# Fitting a nanobody to a helical patch on a BON domain-containing protein

An exposed hydrophobic patch with a polar, partly charged rim poses a chemical problem: a binder must cover the greasy side chains while accommodating neighbours that are comfortable in water. The target here, a BON domain-containing protein from the Parcubacteria group, offered such a site on its helices. All structures and binding outcomes below came from computation, not experiment.

Target sequence: MPQESQLADKIIRDQELIIGPVAWEQAQKVTGLRINIQSHEVDIEGDARDVLERLVAQYEKLFGKASREVCRDAVRPLLSQVPESDVPAVLR

Starting nanobody sequence: QLQLVESGGGLVQAGGSMRLSCAASRNIEDYVMGWHRQAPGKQRELVAKIVNDYPIYADSVKGRFTISRDNTKNTVYLQMNSLKVEDTAVYYCAAIDILTRQEYWGQGTQVTVSS

Computed backbone of the complex, before any changes:
């Protein structure tokens, strides 16, 4: 799995621990995010920064700043492994 | 510390309806709220939970029960219709803090469905 797709995967799975299947239902609404429903494998199509930003915005619709902080906490251990150009400001 | 107090339980005939309420001691906007139940001799099971405006139901209650929340009143409701004897249980309100994942539970309210 590409490093930027690992960020999306980690965000979705950490949300899933809290909000269950709603995490995947929300992720499926994000343009540029391809999800295999059976395997829950995640790929980013297009600009990774833009797609990740939209993914965070999608979860922010649920619980605002709290959802954003869950996303930030999820990716924090991975940020050193991903090019800065692939990381939107909201995740820093 | 979040406190949860259930109300609305009691005795009802099969086929009847009942509405449970769960009053929270503070704002519930950042919590996943839900209802669980435990029948005698059985494990506690999820009945319903609500993620913001997205409800999730156990298969056994889908179509009969409706969960809703009113953030302005810090209250969660469970509308139970078409009640069955097997719905008899103690019903617990639960909250999960979205950030810390800490769980909070009420003391429970008894629902008894008679034939």
């Amino acid at each position: 799995m590409p490093q930027e797709s690992q960020l999306a995967d980690k965000i979705i799975r950490d949300q899933e621990l809290i909000i269950g299947p709603v995490a995947w239902e929300q992720a499926q609404k994000v343009t540029g995010l391809r999800i295999n429903i059976q395997s829950h494998e995640v790929d980013i199509e297009g600009d990774a920064r833009d797609v990740l930003e939209r993914l965070v915005a999608q979860y922010e619709k649920l619980f605002g700043k709290a959802s954003r902080e869950v996303c930030r906490d999820a990716v924090r251990p991975l940020l050193s492994q991903v090019p800065e150009s692939d990381v939107p400001a909201v995740l820093r | 510390q979040l406190q949860l107090v259930e109300s609305g339980g009691g005795l009802v005939q099969a086929g009847g309806s009942m509405r449970l309420s769960c009053a929270a001691s503070r704002n519930i906007e950042d919590y996943v709220m839900g209802w669980h139940r435990q029948a005698p001799g059985k494990q506690r099971e999820l009945v319903a939970k609500i993620v913001n405006d997205y409800p999730i139901y156990a298969d056994s209650v889908k179509g009969r029960f409706t969960i809703s929340r009113d953030n302005t009143k810090n209250t969660v409701y469970l509308q139970m219709n078409s009640l069955k004897v097997e719905d008899t249980a103690v019903y617990y309100c639960a909250a999960i803090d979205i950030l810390t994942r800490q769980e909070y539970w009420g003391q429970g309210t008894q629902v008894t469905v008679s034939s």

Numbering runs sequentially along each chain, without an antibody numbering scheme. In the starting model, the binder's CDR2 loop lay against target I19, P21, V22, L62 and F63, while CDR3 covered target I18, F63, A66 and E69. Each round was built on and compared with the baseline, meaning the best design up to that point.

## Round 1: R101E

Binder R101, in CDR3, rested against target I18 and was replaced by glutamate. Variant R101E was annotated as strongly affinity-lowering in the prediction, and was dropped. No reliable binding pose emerged. Target D14 lay nearby, so reversing the charge may have turned attraction into repulsion.

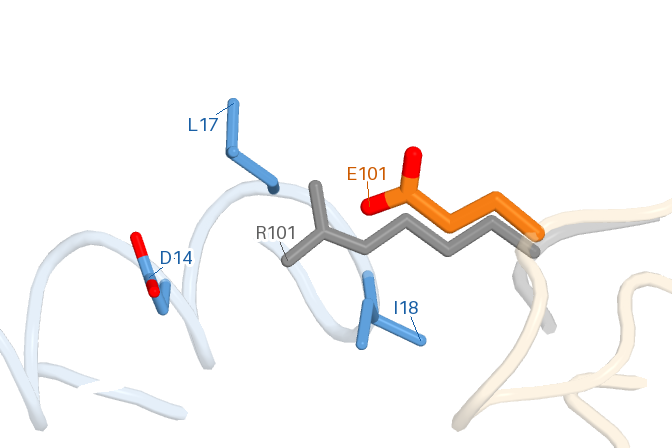
R101E laid onto the earlier pose, with the old side chain gray, the new one orange and target D14, L17 and I18 blue. Here and below, any dashes link polar atoms that lie close in one sampled model; some don't hold up in repeat predictions, and the text doesn't count them.

## Round 2: I96L

Binder I96, a CDR3 residue without a consistent target contact, became leucine. The predicted grip of the I96L variant tightened, and it became the baseline. L96 packed against target I18. Leucine branches one carbon farther from the backbone than isoleucine, which probably put the same hydrophobic bulk within reach of the target.

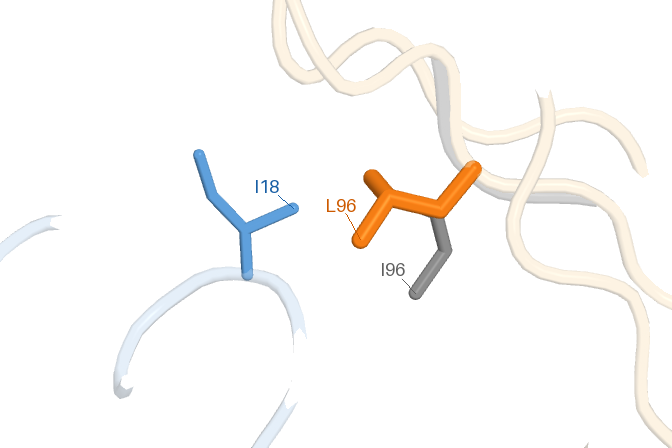
I96L beside target I18.

## Round 3: Y31F+N52D

Binder Y31, in CDR1, only grazed target F63. Binder N52, in CDR2, hydrogen-bonded to the backbone of target L62 and lay against L62 and F63. The takeaway for Y31F+N52D was that predicted binding deteriorated, so neither change was kept.

F31 had no steady contact, while D52 sat against target F63 and G64 without the hydrogen bond. Aspartate lacks asparagine's donor group, a plausible cause, but neighbouring contacts also shifted and neither change was tested alone.

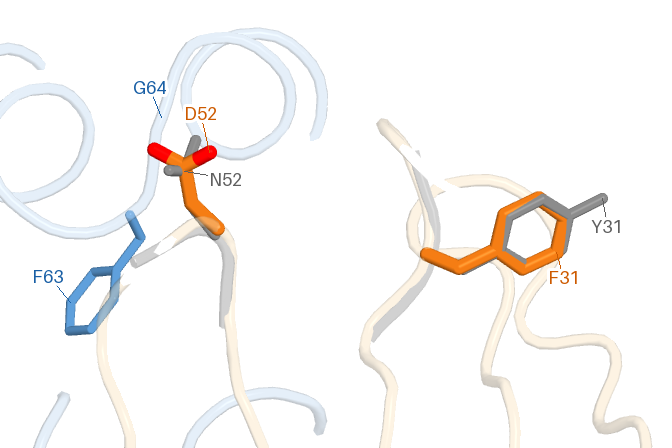
Y31F+N52D near target F63 and G64, with the old binder laid onto the new pose.

## Round 4: V51W+N52V

Binder V51, in CDR2, nestled among target I19, V22 and F63, next to binder N52 and its backbone hydrogen bond. For V51W+N52V, expected binding was far weaker than the baseline's, and the pair was discarded. The variant could not be placed with confidence. Tryptophan may have been too large, and valine's side chain cannot hydrogen-bond; either could have mattered.

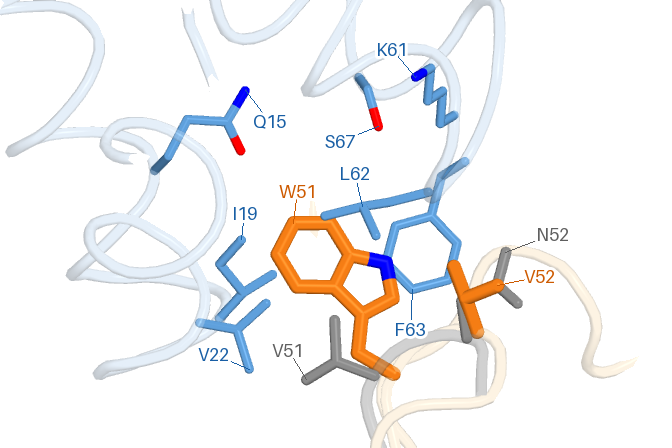
V51W+N52V laid onto the earlier pose, among target residues including I19, V22, L62 and F63.

## Round 5: V51K

Binder V51 alone was changed, putting lysine where valine had met target I19, V22 and F63. The V51K variant was predicted to bind far less tightly than the baseline, so valine stayed. There was no trustworthy pose to inspect, but burying a long, charged side chain among hydrocarbons would likely be costly.

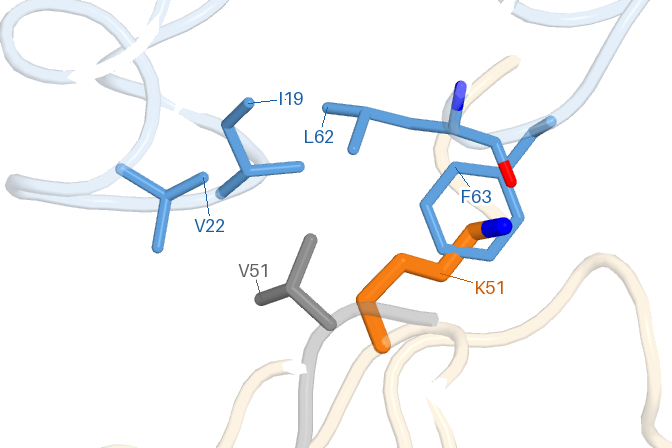
V51K laid onto the earlier pose beside target I19, V22, L62 and F63.

## Round 6: I98M

Binder I98, in CDR3, touched target I18, F63 and A66 before becoming methionine. Variant I98M was annotated as strongly affinity-enhancing in the prediction and became the baseline.

M98 contacted target I18, A66 and S67. Binder Y54 gained contact with target F63 but lost its hydrogen bond to Q26, and binder V32 and V51 let go of target F63 and V22, respectively. Flexible, unbranched methionine may have fitted better between the helices, letting the interface resettle.

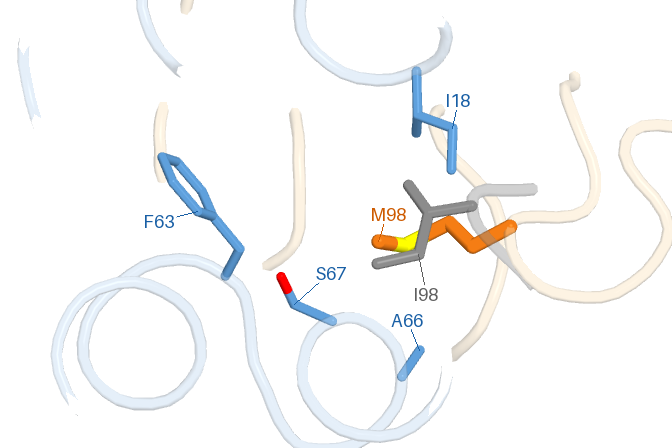
I98M with target I18, F63, A66 and S67.

## Round 7: M98I+Q102E

Binder M98, lying against target I18, A66 and S67, returned to isoleucine, while Q102, a CDR3 residue with no steady contact, became glutamate. The modelled grip of M98I+Q102E loosened sharply, and the baseline stood. The contact shifts of round 6 were reversed, which suggested that losing methionine was the main cause, although a contribution from Q102E could not be excluded.

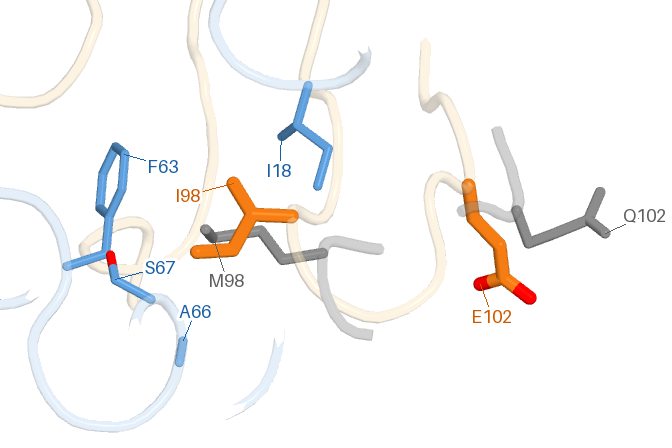
M98I+Q102E, shown with target I18, F63, A66 and S67.

## Round 8: L96R

Binder L96, which leaned on target I18, became arginine. The takeaway for L96R was that computed binding held roughly steady, and leucine was retained.

R96 still touched target I18 and added a hydrogen bond to the backbone of L17, while binder K49 gained one to the backbone of target I19. Arginine's hydrocarbon stem probably stood in for leucine, with the new bonds perhaps only repaying the cost of shedding water.

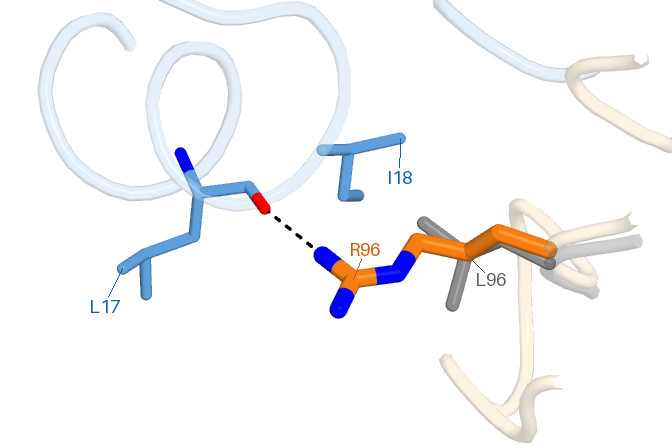
L96R beside target L17 and I18.

## Round 9: N52P+Y54F

In CDR2, binder N52 bonded to the target L62 backbone and touched F63, while binder Y54 covered target V22, L62 and F63. For N52P+Y54F, expected binding was much weaker than the baseline's, and both changes were dropped.

P52 and F54 each touched only target F63, and contacts shifted elsewhere. Proline cannot donate a hydrogen bond and constrains the loop, while phenylalanine lacks tyrosine's hydroxyl. Their separate effects remained unresolved.

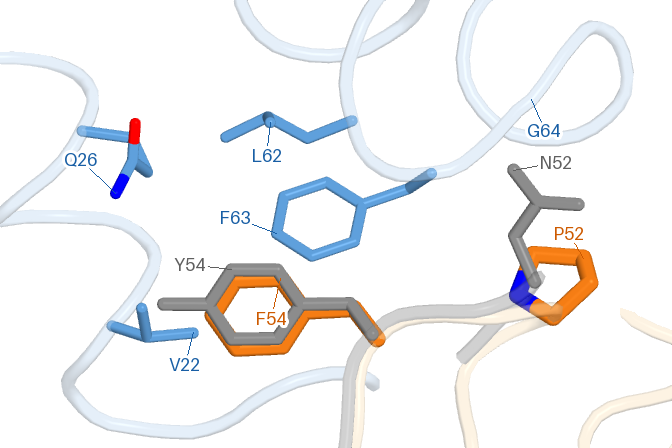
N52P+Y54F with target V22, Q26, L62, F63 and G64.

## Round 10: V51Q

Binder V51, now seated against target I19 and F63, became glutamine. The V51Q variant was predicted to bind much less tightly than the baseline and was set aside. Q51 kept only target F63, and binder L96 and L99 lost target I18 and A66, respectively. Taken with round 5, this suggested that the position needed a compact, nonpolar side chain.

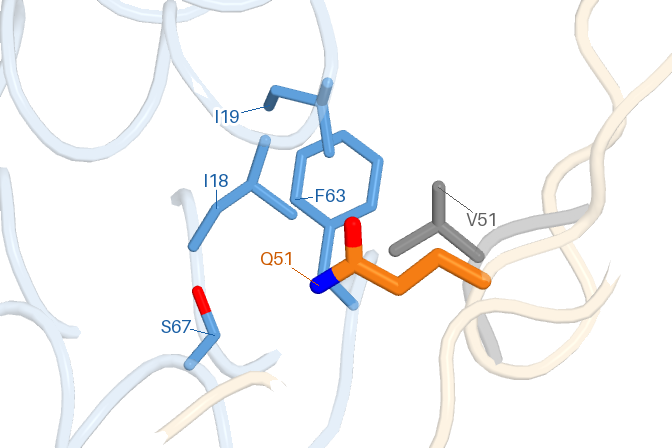
V51Q among target I18, I19, F63 and S67.

## Round 11: L99W

Binder L99, in CDR3, rested on target A66 and was enlarged to tryptophan. Variant L99W was annotated as strongly lowering predicted affinity, so leucine stayed. W99 touched target A66 and E69, and these contacts did not explain the decline. The bulky ring may have fitted poorly beside the charged rim.

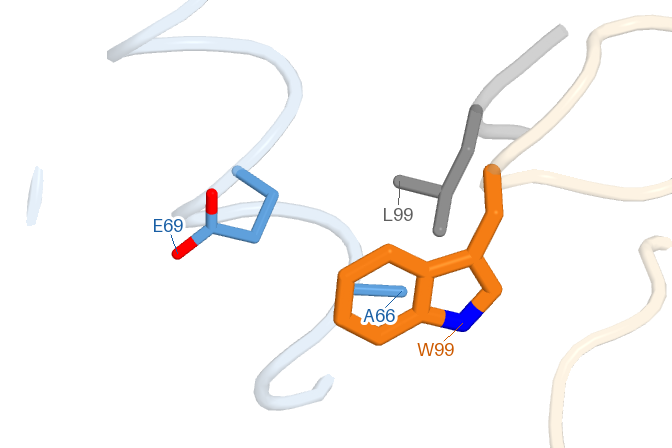
L99W beside target A66 and E69.

## Round 12: Y54D

Binder Y54, spread across target V22, L62 and F63, became aspartate. The predicted grip of Y54D loosened greatly, and the change was discarded. The binder adopted a different pose, with D54 against target K65 and A66. A short, charged side chain presumably could not replace an aromatic ring on that hydrophobic surface.

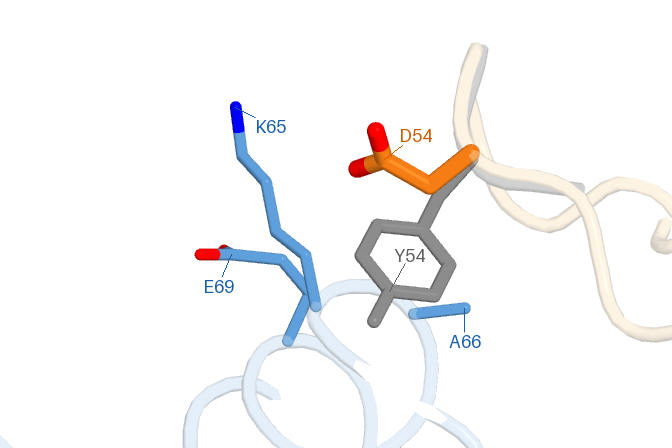
Y54D near target K65, A66 and E69, with the old binder laid onto the new pose.

## Round 13: R101Y

Binder R101, by now only brushing target D14, L17 and I18, became tyrosine. The takeaway for R101Y was that modelled binding deteriorated, so arginine remained.

Y101 packed against target I18, binder K49 bonded to that residue's backbone, and binder I56 reached target I19. These gains did not account for the outcome. As in round 1, removing a positive charge near target D14 may have mattered.

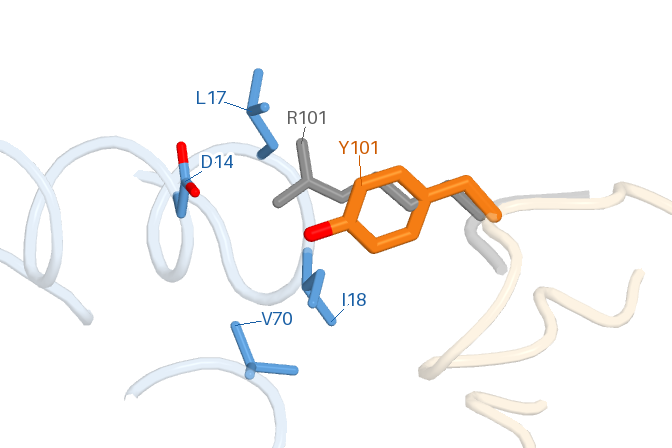
R101Y with target D14, L17, I18 and V70.

## Round 14: E103Q

Binder E103, in CDR3, had no lasting contact with the target and was neutralized to glutamine. For E103Q, expected binding was about on par with the baseline's, and the change was not kept. Q103 made no steady contact either, so this charge was probably too remote to matter much.

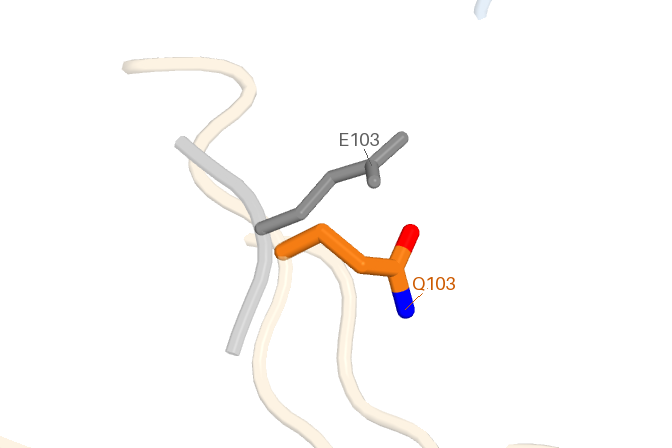
E103Q, with no target residue close enough to draw.

## Round 15: K49L

Binder K49, in CDR2, lightly touched target I18, I19 and G20 before becoming leucine. The K49L variant was predicted to bind far less tightly than the baseline and was dropped.

L49 merely skimmed target I18 and I19. Binder D30 and L99 lost target A66, while binder M98 gained target V70. Leucine may have lacked the reach and polar tip suited to the target backbone here.

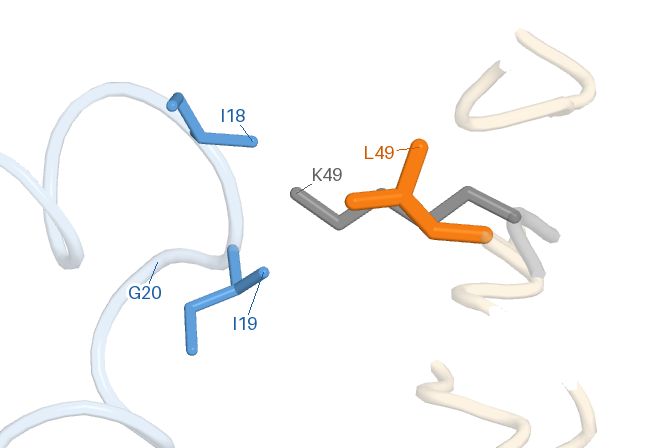
K49L beside target I18, I19 and G20.

## Round 16: Y54W

Binder Y54, on target V22, L62 and F63, was exchanged for tryptophan. Variant Y54W was annotated as sharply lowering computed affinity, so tyrosine stayed. W54 retained target V22 and L62 and reached K29, but lost F63. Aromatic character alone was apparently insufficient; the larger ring may have been unable to sit as tyrosine did.

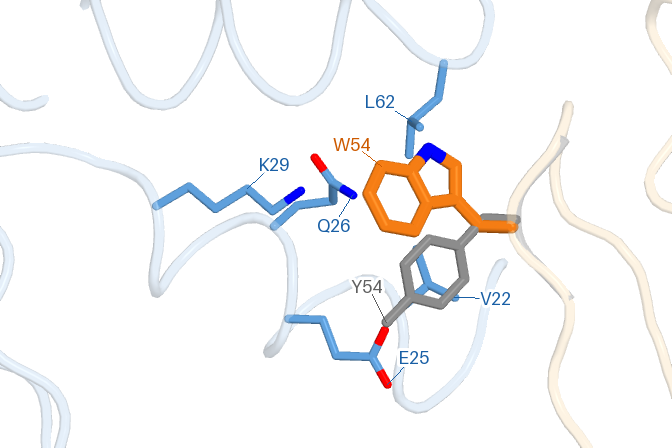
Y54W near target V22, E25, Q26, K29 and L62, with the old binder laid onto the new pose.

## Round 17: K49Y+D97H

Binder K49, at the edge of target I18, I19 and G20, became tyrosine, and D97, a CDR3 residue without a steady contact, became histidine. The predicted grip of K49Y+D97H tightened, and both changes entered the baseline.

Y49 packed against target I19 and hydrogen-bonded to its backbone. H97 found no consistent partner, and binder L99 lost target A66. Tyrosine's ring and polar tip offered a plausible explanation, but neither change was isolated, so the gain belonged to the pair.

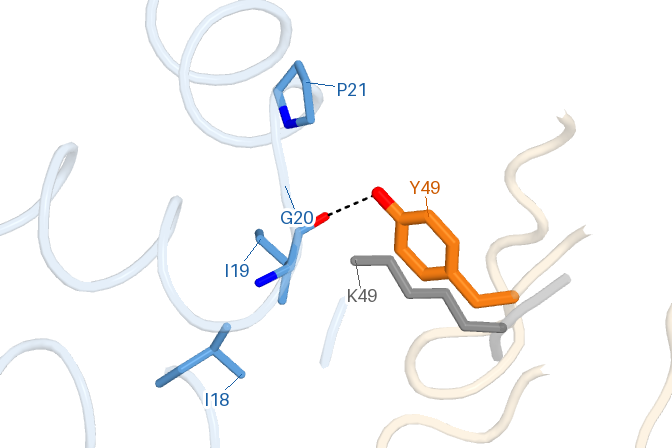
K49Y beside target I18, I19, G20 and P21.

## What this target wants from a binder

The best design in the series carried K49Y+I96L+D97H+I98M. Its predicted binding was far better than the starting design's, and its interface was modelled with confidence.

Final nanobody sequence: QLQLVESGGGLVQAGGSMRLSCAASRNIEDYVMGWHRQAPGKQRELVAYIVNDYPIYADSVKGRFTISRDNTKNTVYLQMNSLKVEDTAVYYCAALHMLTRQEYWGQGTQVTVSS

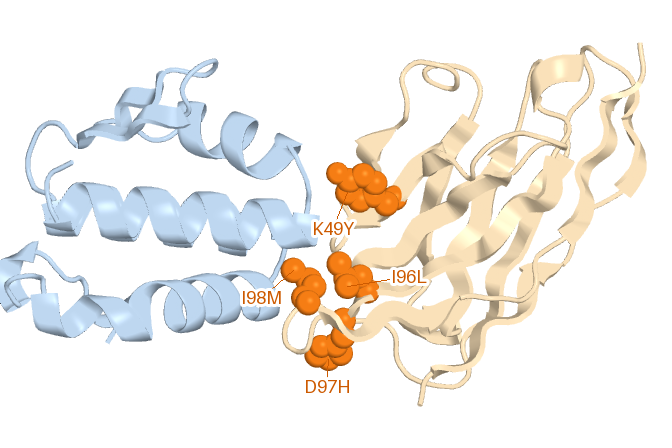
The whole final complex, with the target pale blue, the binder pale orange and side chains differing from the start as orange spheres.

The predictions favored closely fitted hydrophobic cover for target I18, I19, V22, L62, F63 and A66. In the binder's CDR2, that meant compact valine at 51 and tyrosine at 54, whose hydrogen bond to target Q26 was present again in the final model. In CDR3, it meant flexible methionine at 98, leucine over tryptophan at 99, and a side chain at 96 able to reach target I18, as both leucine and arginine did.

Around that core, the predictions favored polar groups with suitable partners: binder N52 at the target L62 backbone, binder Y49 (tested only with H97) at the target I19 backbone, and binder R101 near target D14 and I18. Neutralizing binder position 103 made little difference. The predictions disfavored long polar side chains at binder position 51, acids at 54 or 101, tryptophan at 54 or 99, and leucine at 49. Added bulk or extra contacts did not reliably improve predicted binding; each side chain had to suit the shape and polarity of its own part of the site.